The starting design is a 63-residue minibinder set against a bacterial UspA domain-containing protein. All structures and binding outcomes described here are a model's predictions, not measurements.

Target sequence: MWCHKILVAYDGSAPSHRALEVMREIAQSNPAAEVVLVHVMRLFSSGSAAAGMDTVMVEDAMAIRRELEAIAAELPNPAEVKVLKGTSPADLIVNCAKDEGCDLIIMGSRGQGGVKGFLGSVSYAVTKESPITVLIAKEGAYR

Starting design: SEAAEKLAKKLRRLPPFGFILVARNEKGKLIAYVFDEKKEGESEDDGERFELDSLEELAEEFQ

Computed backbone of the complex, before any changes:
Amino acid sequence: MWCHKILVAYDGSAPSHRALEVMREIAQSNPAAEVVLVHVMRLFSSGSAAAGMDTVMVEDAMAIRRELEAIAAELPNPAEVKVLKGTSPADLIVNCAKDEGCDLIIMGSRGQGGVKGFLGSVSYAVTKESPITVLIAKEGAYR
Amino acid sequence: SEAAEKLAKKLRRLPPFGFILVARNEKGKLIAYVFDEKKEGESEDDGERFELDSLEELAEEFQ
């Protein structure tokens, strides 16, 4: 069965906002569907920047967490918020979805910073790694 | 709707690592593209196109 437990990956970008809108539209048809709102705090190698960079990353993640918690509180569906930390956002997203028993992953076509092509690098990797159905939400009009 | 039924049937048979892309066109119409192979997904032309009235009607096919 599809759409019983939905993971939504969110990073504050316009495509990830579109992913939240897609989630709301799908979840409206099933108020019992569970939602996991996920943000990944990407860590770079053990040689990461000084405390200043770490502080900025934490502040950004906290702001995104607060945003997701407000969204979760407004949903009629059971919802939870997770902030994941690691060097491989795609692995974290797919493993979280598997661990939570999700049957759908929704994410934006691109993340922060943007990339060339049809999909951003994280979205592309998730579509290649996930045994769970992935729905990509694209910002903007298609022809 | 007929489009939602066809898309739902397609998604039930989607092999692992397939995905769906959802967007709205210039007129606000909801378009879904289904990629059922491990391809690059470099273009909409690589996916099967479905026009929907809403994502709710699609989700209802799986209730």

The binder's first strand pairs with a target strand, its Ile20 and Val22 making backbone hydrogen bonds to the target's Val134, Ile136 and Lys138. Binder Phe19, Leu21 and Phe35 cover a largely hydrophobic surface alongside, while the binder's second helix lies against target Trp2, Val22, Glu25 and Ile26. Every edit is in the binder, and each mutant is compared with the reference, the best design so far.

What happens when p.Phe35Leu shrinks a side chain on the second strand? The mutant is far less likely to bind, by the model. Phe35 rests on target Phe118, whereas with leucine the binder has no reliable placement. The broad aromatic ring probably supplies packing that leucine cannot.

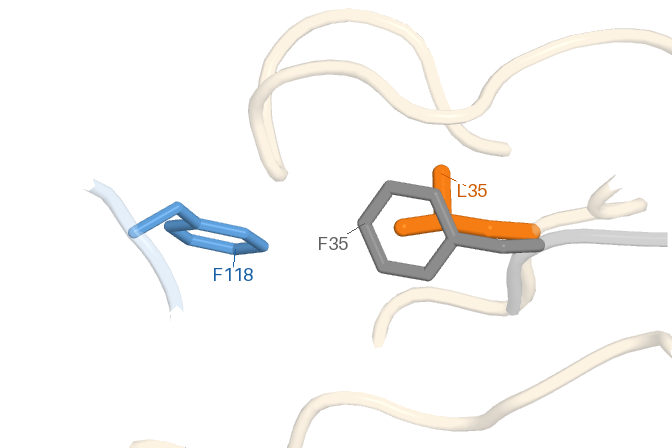
The p.Phe35Leu mutant is laid onto the reference pose beside target Phe118, with the old side chain gray, the new one orange and the target blue. Only one of the repeated predictions is pictured each time, with dashes for its possible hydrogen bonds; a bond that most other predictions lack is treated as absent in the text.

How does p.Asn25Val, on the first strand, fare? It is predicted to impair binding severely. Asn25 only grazes target Ala141, yet the mutant cannot be docked with confidence. So faint a contact does not explain the loss.

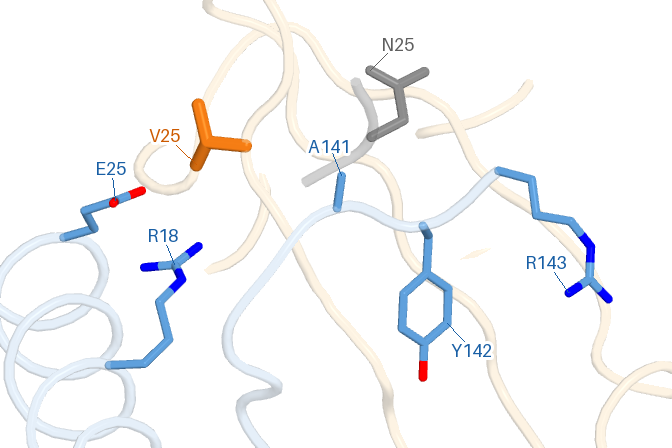
The p.Asn25Val mutant is laid onto the reference pose, with target Arg18, Glu25, Ala141 and Tyr142 drawn.

What if p.Glu44Leu and p.Asp53Glu in loops join p.Ala59Lys in the second helix? The result is a much poorer predicted binder, with an uncertain pose. In the reference, Glu44 brushes target Phe118, Asp53 has no lasting contact, and Ala59 sits against target Ile26. A long, charged lysine may fit badly there, but no edit can be blamed individually.

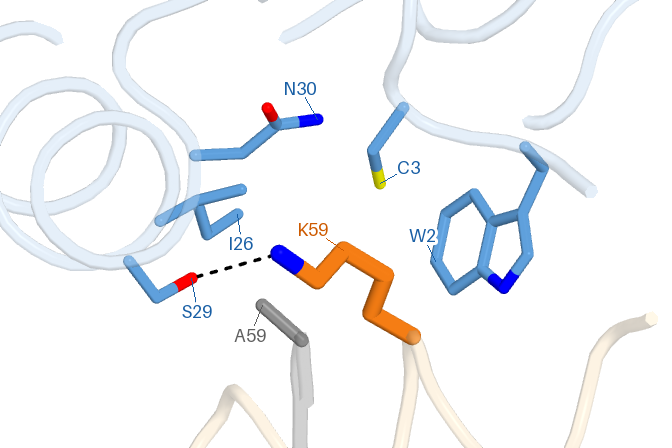
The p.Ala59Lys edit is shown with target Trp2, Ile26 and Ser29.

What does p.Lys38Val do in the loop after the second strand? It is predicted to improve binding, and this mutant becomes the reference. Lysine hardly reaches target Lys128, while valine settles against target Tyr124 and Thr127. Binder Phe19 and Glu42 also gain contact with target Phe118. A compact nonpolar group plausibly suits this helix face better than a positive charge near another lysine.

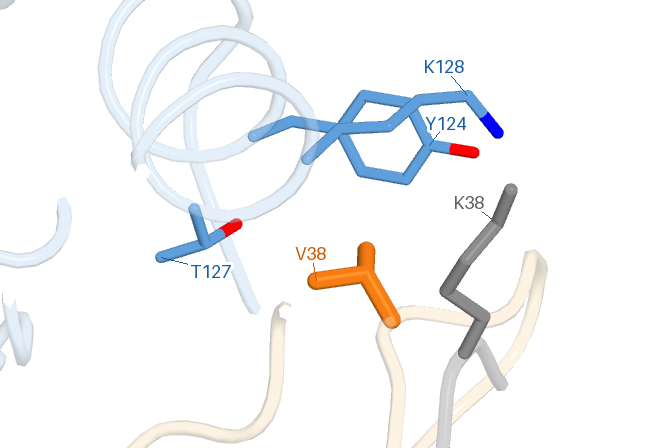
For p.Lys38Val, the old binder is laid onto the new pose beside target Tyr124, Thr127 and Lys128.

And p.Glu44Met, further along that loop? This mutant is a poorer predicted binder and is set aside. Glutamate lies against target Phe118; methionine keeps that contact and adds target Lys138 and Tyr142. Losing a negative charge near Lys138 might contribute, but the added contacts do not account for the decline.

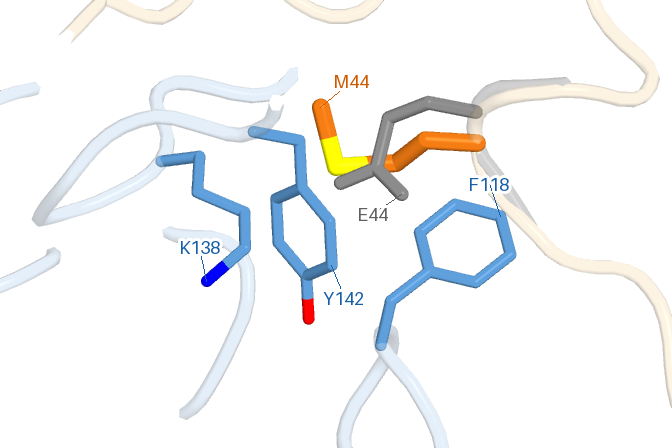
The p.Glu44Met edit appears with target Phe118, Lys138 and Tyr142.

Does p.Ala23Gln, on the first strand, make a difference? Predicted binding is about the same, so alanine stays. Both residues touch target Lys138, and the longer side chain finds no new partner.

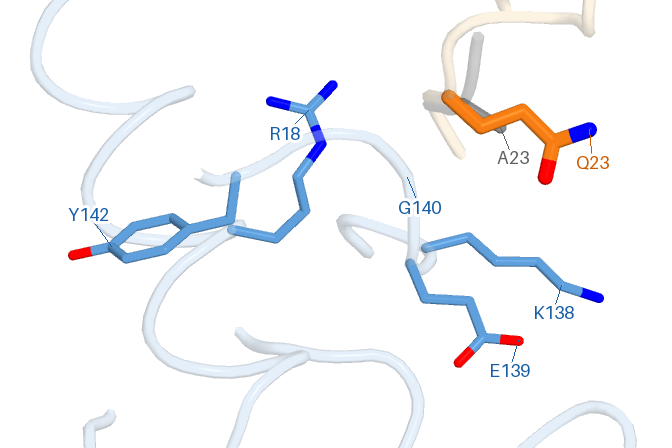
Target Arg18, Lys138 and Tyr142 are drawn around p.Ala23Gln.

What follows from the loop edit p.Glu42Met? By the model, the mutant is more likely to bind, and it takes over as the reference. Both side chains meet target Phe118, but flexible, nonpolar methionine is presumably a better neighbor for the ring than a carboxylate. The gain comes even though binder Phe19 loses target Leu119 and binder Leu55 loses target Ile26.

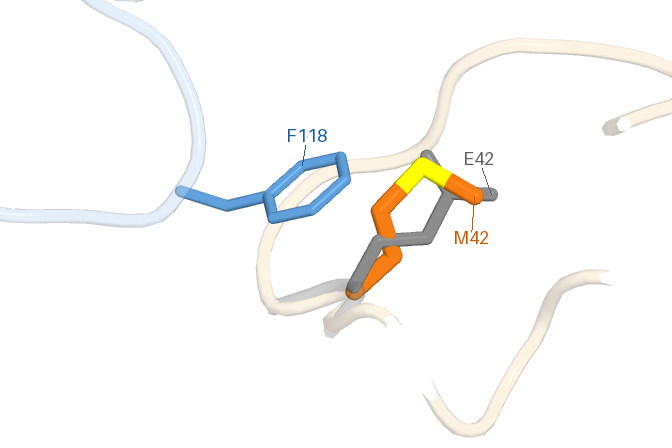
The p.Glu42Met edit is shown beside target Phe118.

Where does p.Phe17Asn, in the loop before the first strand, lead? It gives a better predicted binder and is carried forward. Phenylalanine leans on target Glu129, Ser130 and Pro131, whereas asparagine just skims target Thr127 and Lys128. Binder Phe19 regains target Leu119. Removing a bulky ring from a mostly polar patch may let the neighboring strand seat better.

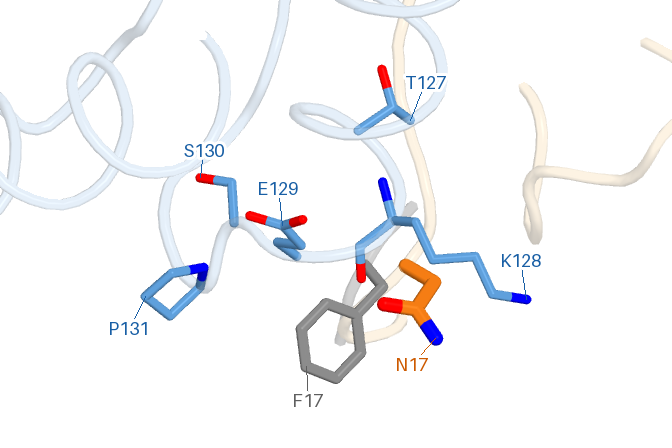
The p.Phe17Asn edit appears with target residues Thr127 through Pro131.

What if p.Leu21Asp puts a charge on the first strand? The model makes binding far less likely. Leucine contacts target Phe118, Ile136 and Lys138. Aspartate loses Phe118 but forms a salt bridge with Lys138 and a hydrogen bond to target Tyr142. These polar bonds apparently cannot repay the lost packing and the cost of stripping water from a charge in a hydrophobic site.

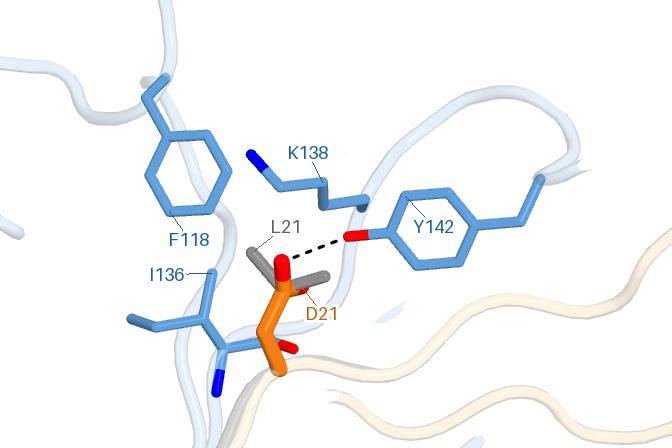
Target Phe118, Ile136, Lys138 and Tyr142 are drawn around p.Leu21Asp.

How does p.Ala23Gln behave now that the reference carries Met42 and Asn17? Predicted binding again holds level, and the edit is not kept. Target Lys138 remains the partner of either side chain.

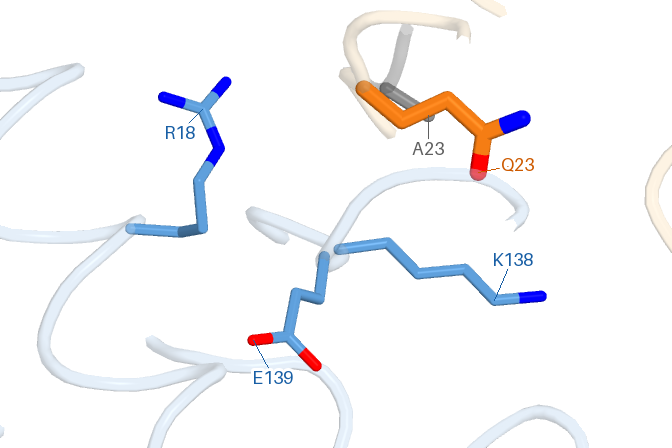
The p.Ala23Gln edit is shown with target Arg18, Lys138 and Glu139.

What comes of removing a loop charge with p.Glu40Asn? The mutant is about as likely to bind, by the model, and the reference stands. Glutamate rests on target Tyr124, which asparagine scarcely reaches, while binder Tyr33 picks up target Tyr142. The two changes may be minor, or they may cancel.

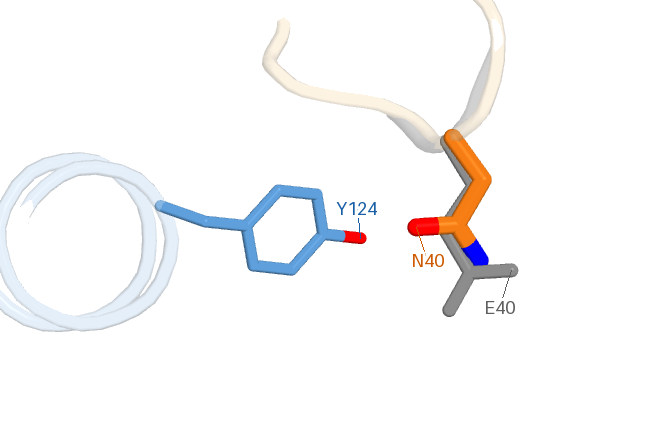
The p.Glu40Asn edit appears beside target Tyr124.

And a ring in the same loop, through p.Glu44His? Predicted binding is essentially unchanged, so glutamate stays. Glu44 now touches target Phe118 and Tyr142, and histidine keeps only Tyr142. Binder Leu21, Arg24 and Tyr33 also engage that tyrosine, perhaps compensating. A negative charge at position 44 thus seems dispensable.

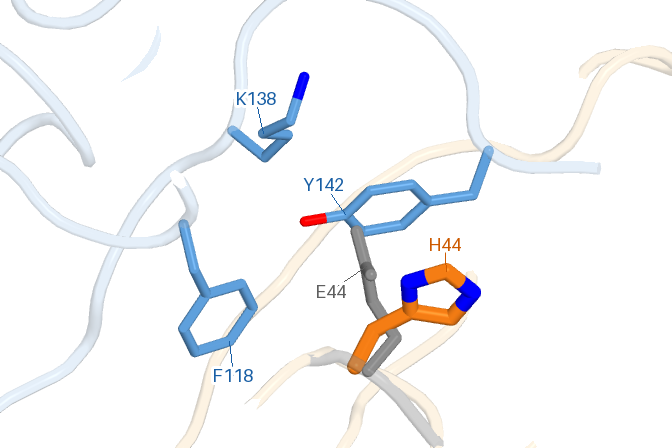
Target Phe118, Lys138 and Tyr142 are shown with p.Glu44His.

How do the loop edits p.Ser43Asn and p.Glu44Pro combine with p.Leu55Glu in the second helix? Together they are predicted to impair binding greatly, and no dependable pose emerges. In the reference, Ser43 brushes target Phe118, Glu44 meets target Phe118 and Tyr142, and Leu55 lies on target Val22 and Glu25. The new glutamate could repel Glu25, and proline could distort the loop, but this mutant cannot separate those effects.

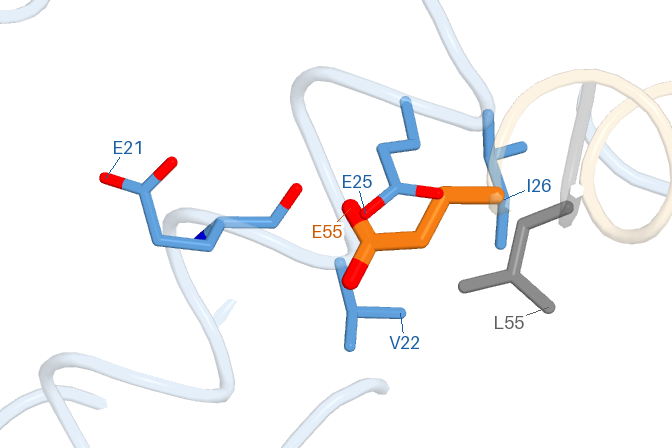
For p.Leu55Glu, the mutant is laid onto the reference pose beside target Glu21, Val22, Glu25 and Ile26.

What happens when p.Ala23Gln comes with p.Glu60Lys and p.Glu61Leu in the second helix? The trio is predicted to improve binding, and all three edits enter the reference. Position 23 still touches target Lys138, and position 60 still grazes target Ser29. Glu61 has no stable partner, whereas Leu61 makes a backbone hydrogen bond to target Trp2. Binder Leu55 and Ala59 gain target Glu21 and Glu25, respectively, although binder Arg24 loses its salt bridge to Glu25. Since glutamine alone is neutral in earlier backgrounds, the helix edits may matter more, perhaps by reducing negative charge near an acidic target helix, but neither is tested alone.

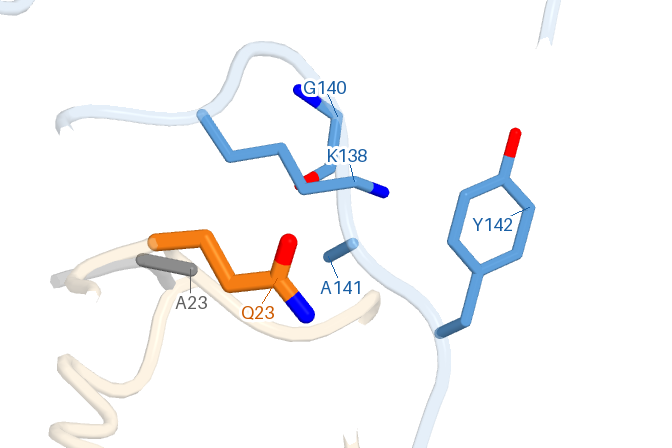
The p.Ala23Gln edit appears with target Lys138, Gly140, Ala141 and Tyr142.

What about p.Leu14Thr, in the loop after the first helix? It makes a poorer predicted binder and is dropped. Leucine lightly touches target Thr133, and threonine holds no consistent contact. That small difference explains little, though leucine may help support the binder's own fold.

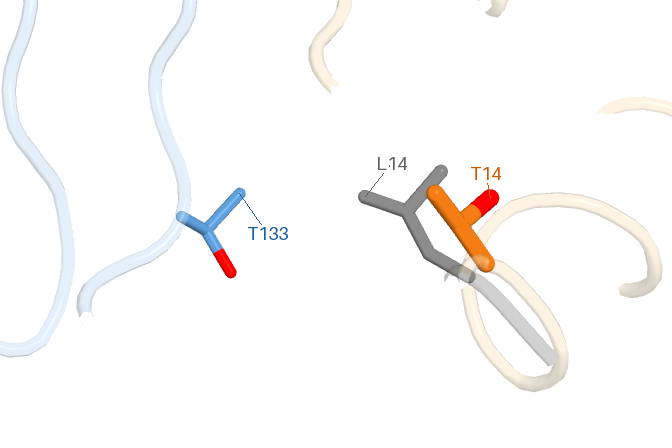
The p.Leu14Thr edit is shown beside target Thr133.

Does lengthening an acidic loop residue with p.Asp45Glu matter? The model finds binding about equally likely, and the reference is unchanged. Neither residue keeps hold of the target, and the charge is the same.

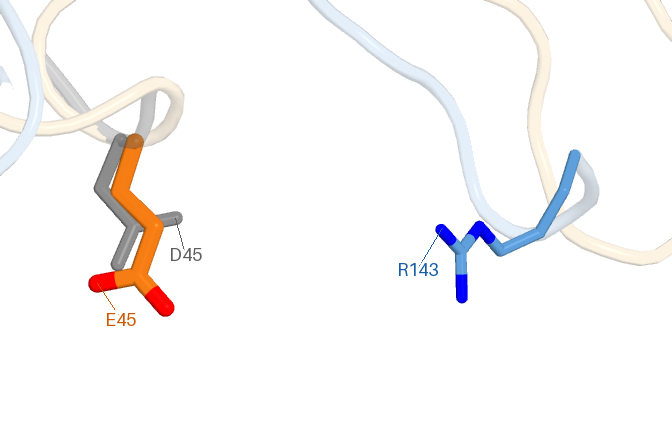
Target Arg143 is drawn with p.Asp45Glu.

How does the paired strand respond to p.Val22Met? The edit is predicted to impair binding and is not kept. Backbone hydrogen bonds to target Ile136 and Lys138 persist, but the side chain trades target Ala137 for Leu135. Binder Leu55, Ala59 and Phe62 lose contacts with the target helix, although binder Arg24 recovers its salt bridge. Valine's short, branched shape suits a strand, and the longer methionine may nudge the second helix out of place.

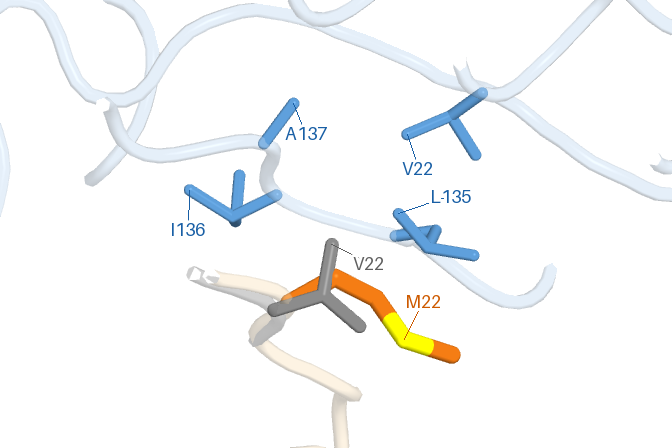
The p.Val22Met edit appears with target Val22, Leu135, Ile136 and Ala137.

The best design overall carries p.Phe17Asn, p.Ala23Gln, p.Lys38Val, p.Glu42Met, p.Glu60Lys and p.Glu61Leu. It is a far better predicted binder than the start, and its interface is modelled with confidence.

Final design: SEAAEKLAKKLRRLPPNGFILVQRNEKGKLIAYVFDEVKEGMSEDDGERFELDSLEELAKLFQ

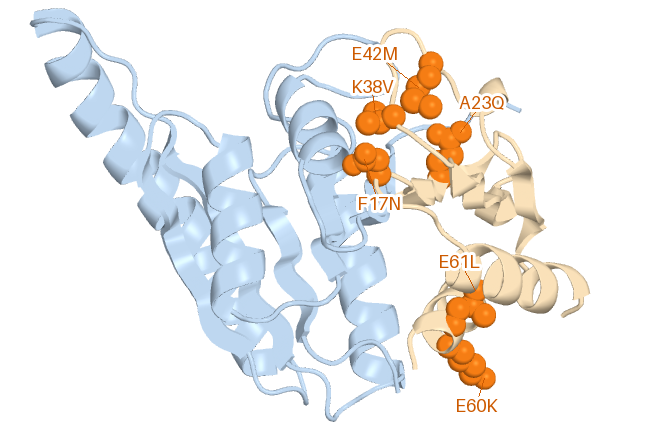
The whole final complex shows the target in pale blue and the binder in pale orange, with side chains that differ from the start as orange spheres.

What, then, does this target want from a binder? The predictions favor a strand that pairs with target Val134 through Lys138, using binder Ile20 and a compact Val22. They favor hydrophobic side chains around target Phe118, supplied by binder Phe19, Leu21, an aromatic Phe35 and Met42, and a small nonpolar residue at binder position 38 against target Tyr124 and Thr127. Binder position 17 does better with small, polar asparagine than with phenylalanine. In the best design, a less acidic second helix lays Leu55, Ala59 and Phe62 along target Glu21, Glu25 and Ile26, and its end hydrogen-bonds to target Trp2.

Binder positions 23, 40 and 45 tolerate the polar replacements tried, and position 44 accepts histidine. The predictions disfavor aspartate at 21, methionine at 22 or 44, leucine at 35, and the replacements tried for Leu14 and Asn25, despite their faint contacts. Charges at 55 and 59 are suspect, though seen only in combination. Throughout, matching the chemistry of each patch appears to count for more than adding contacts.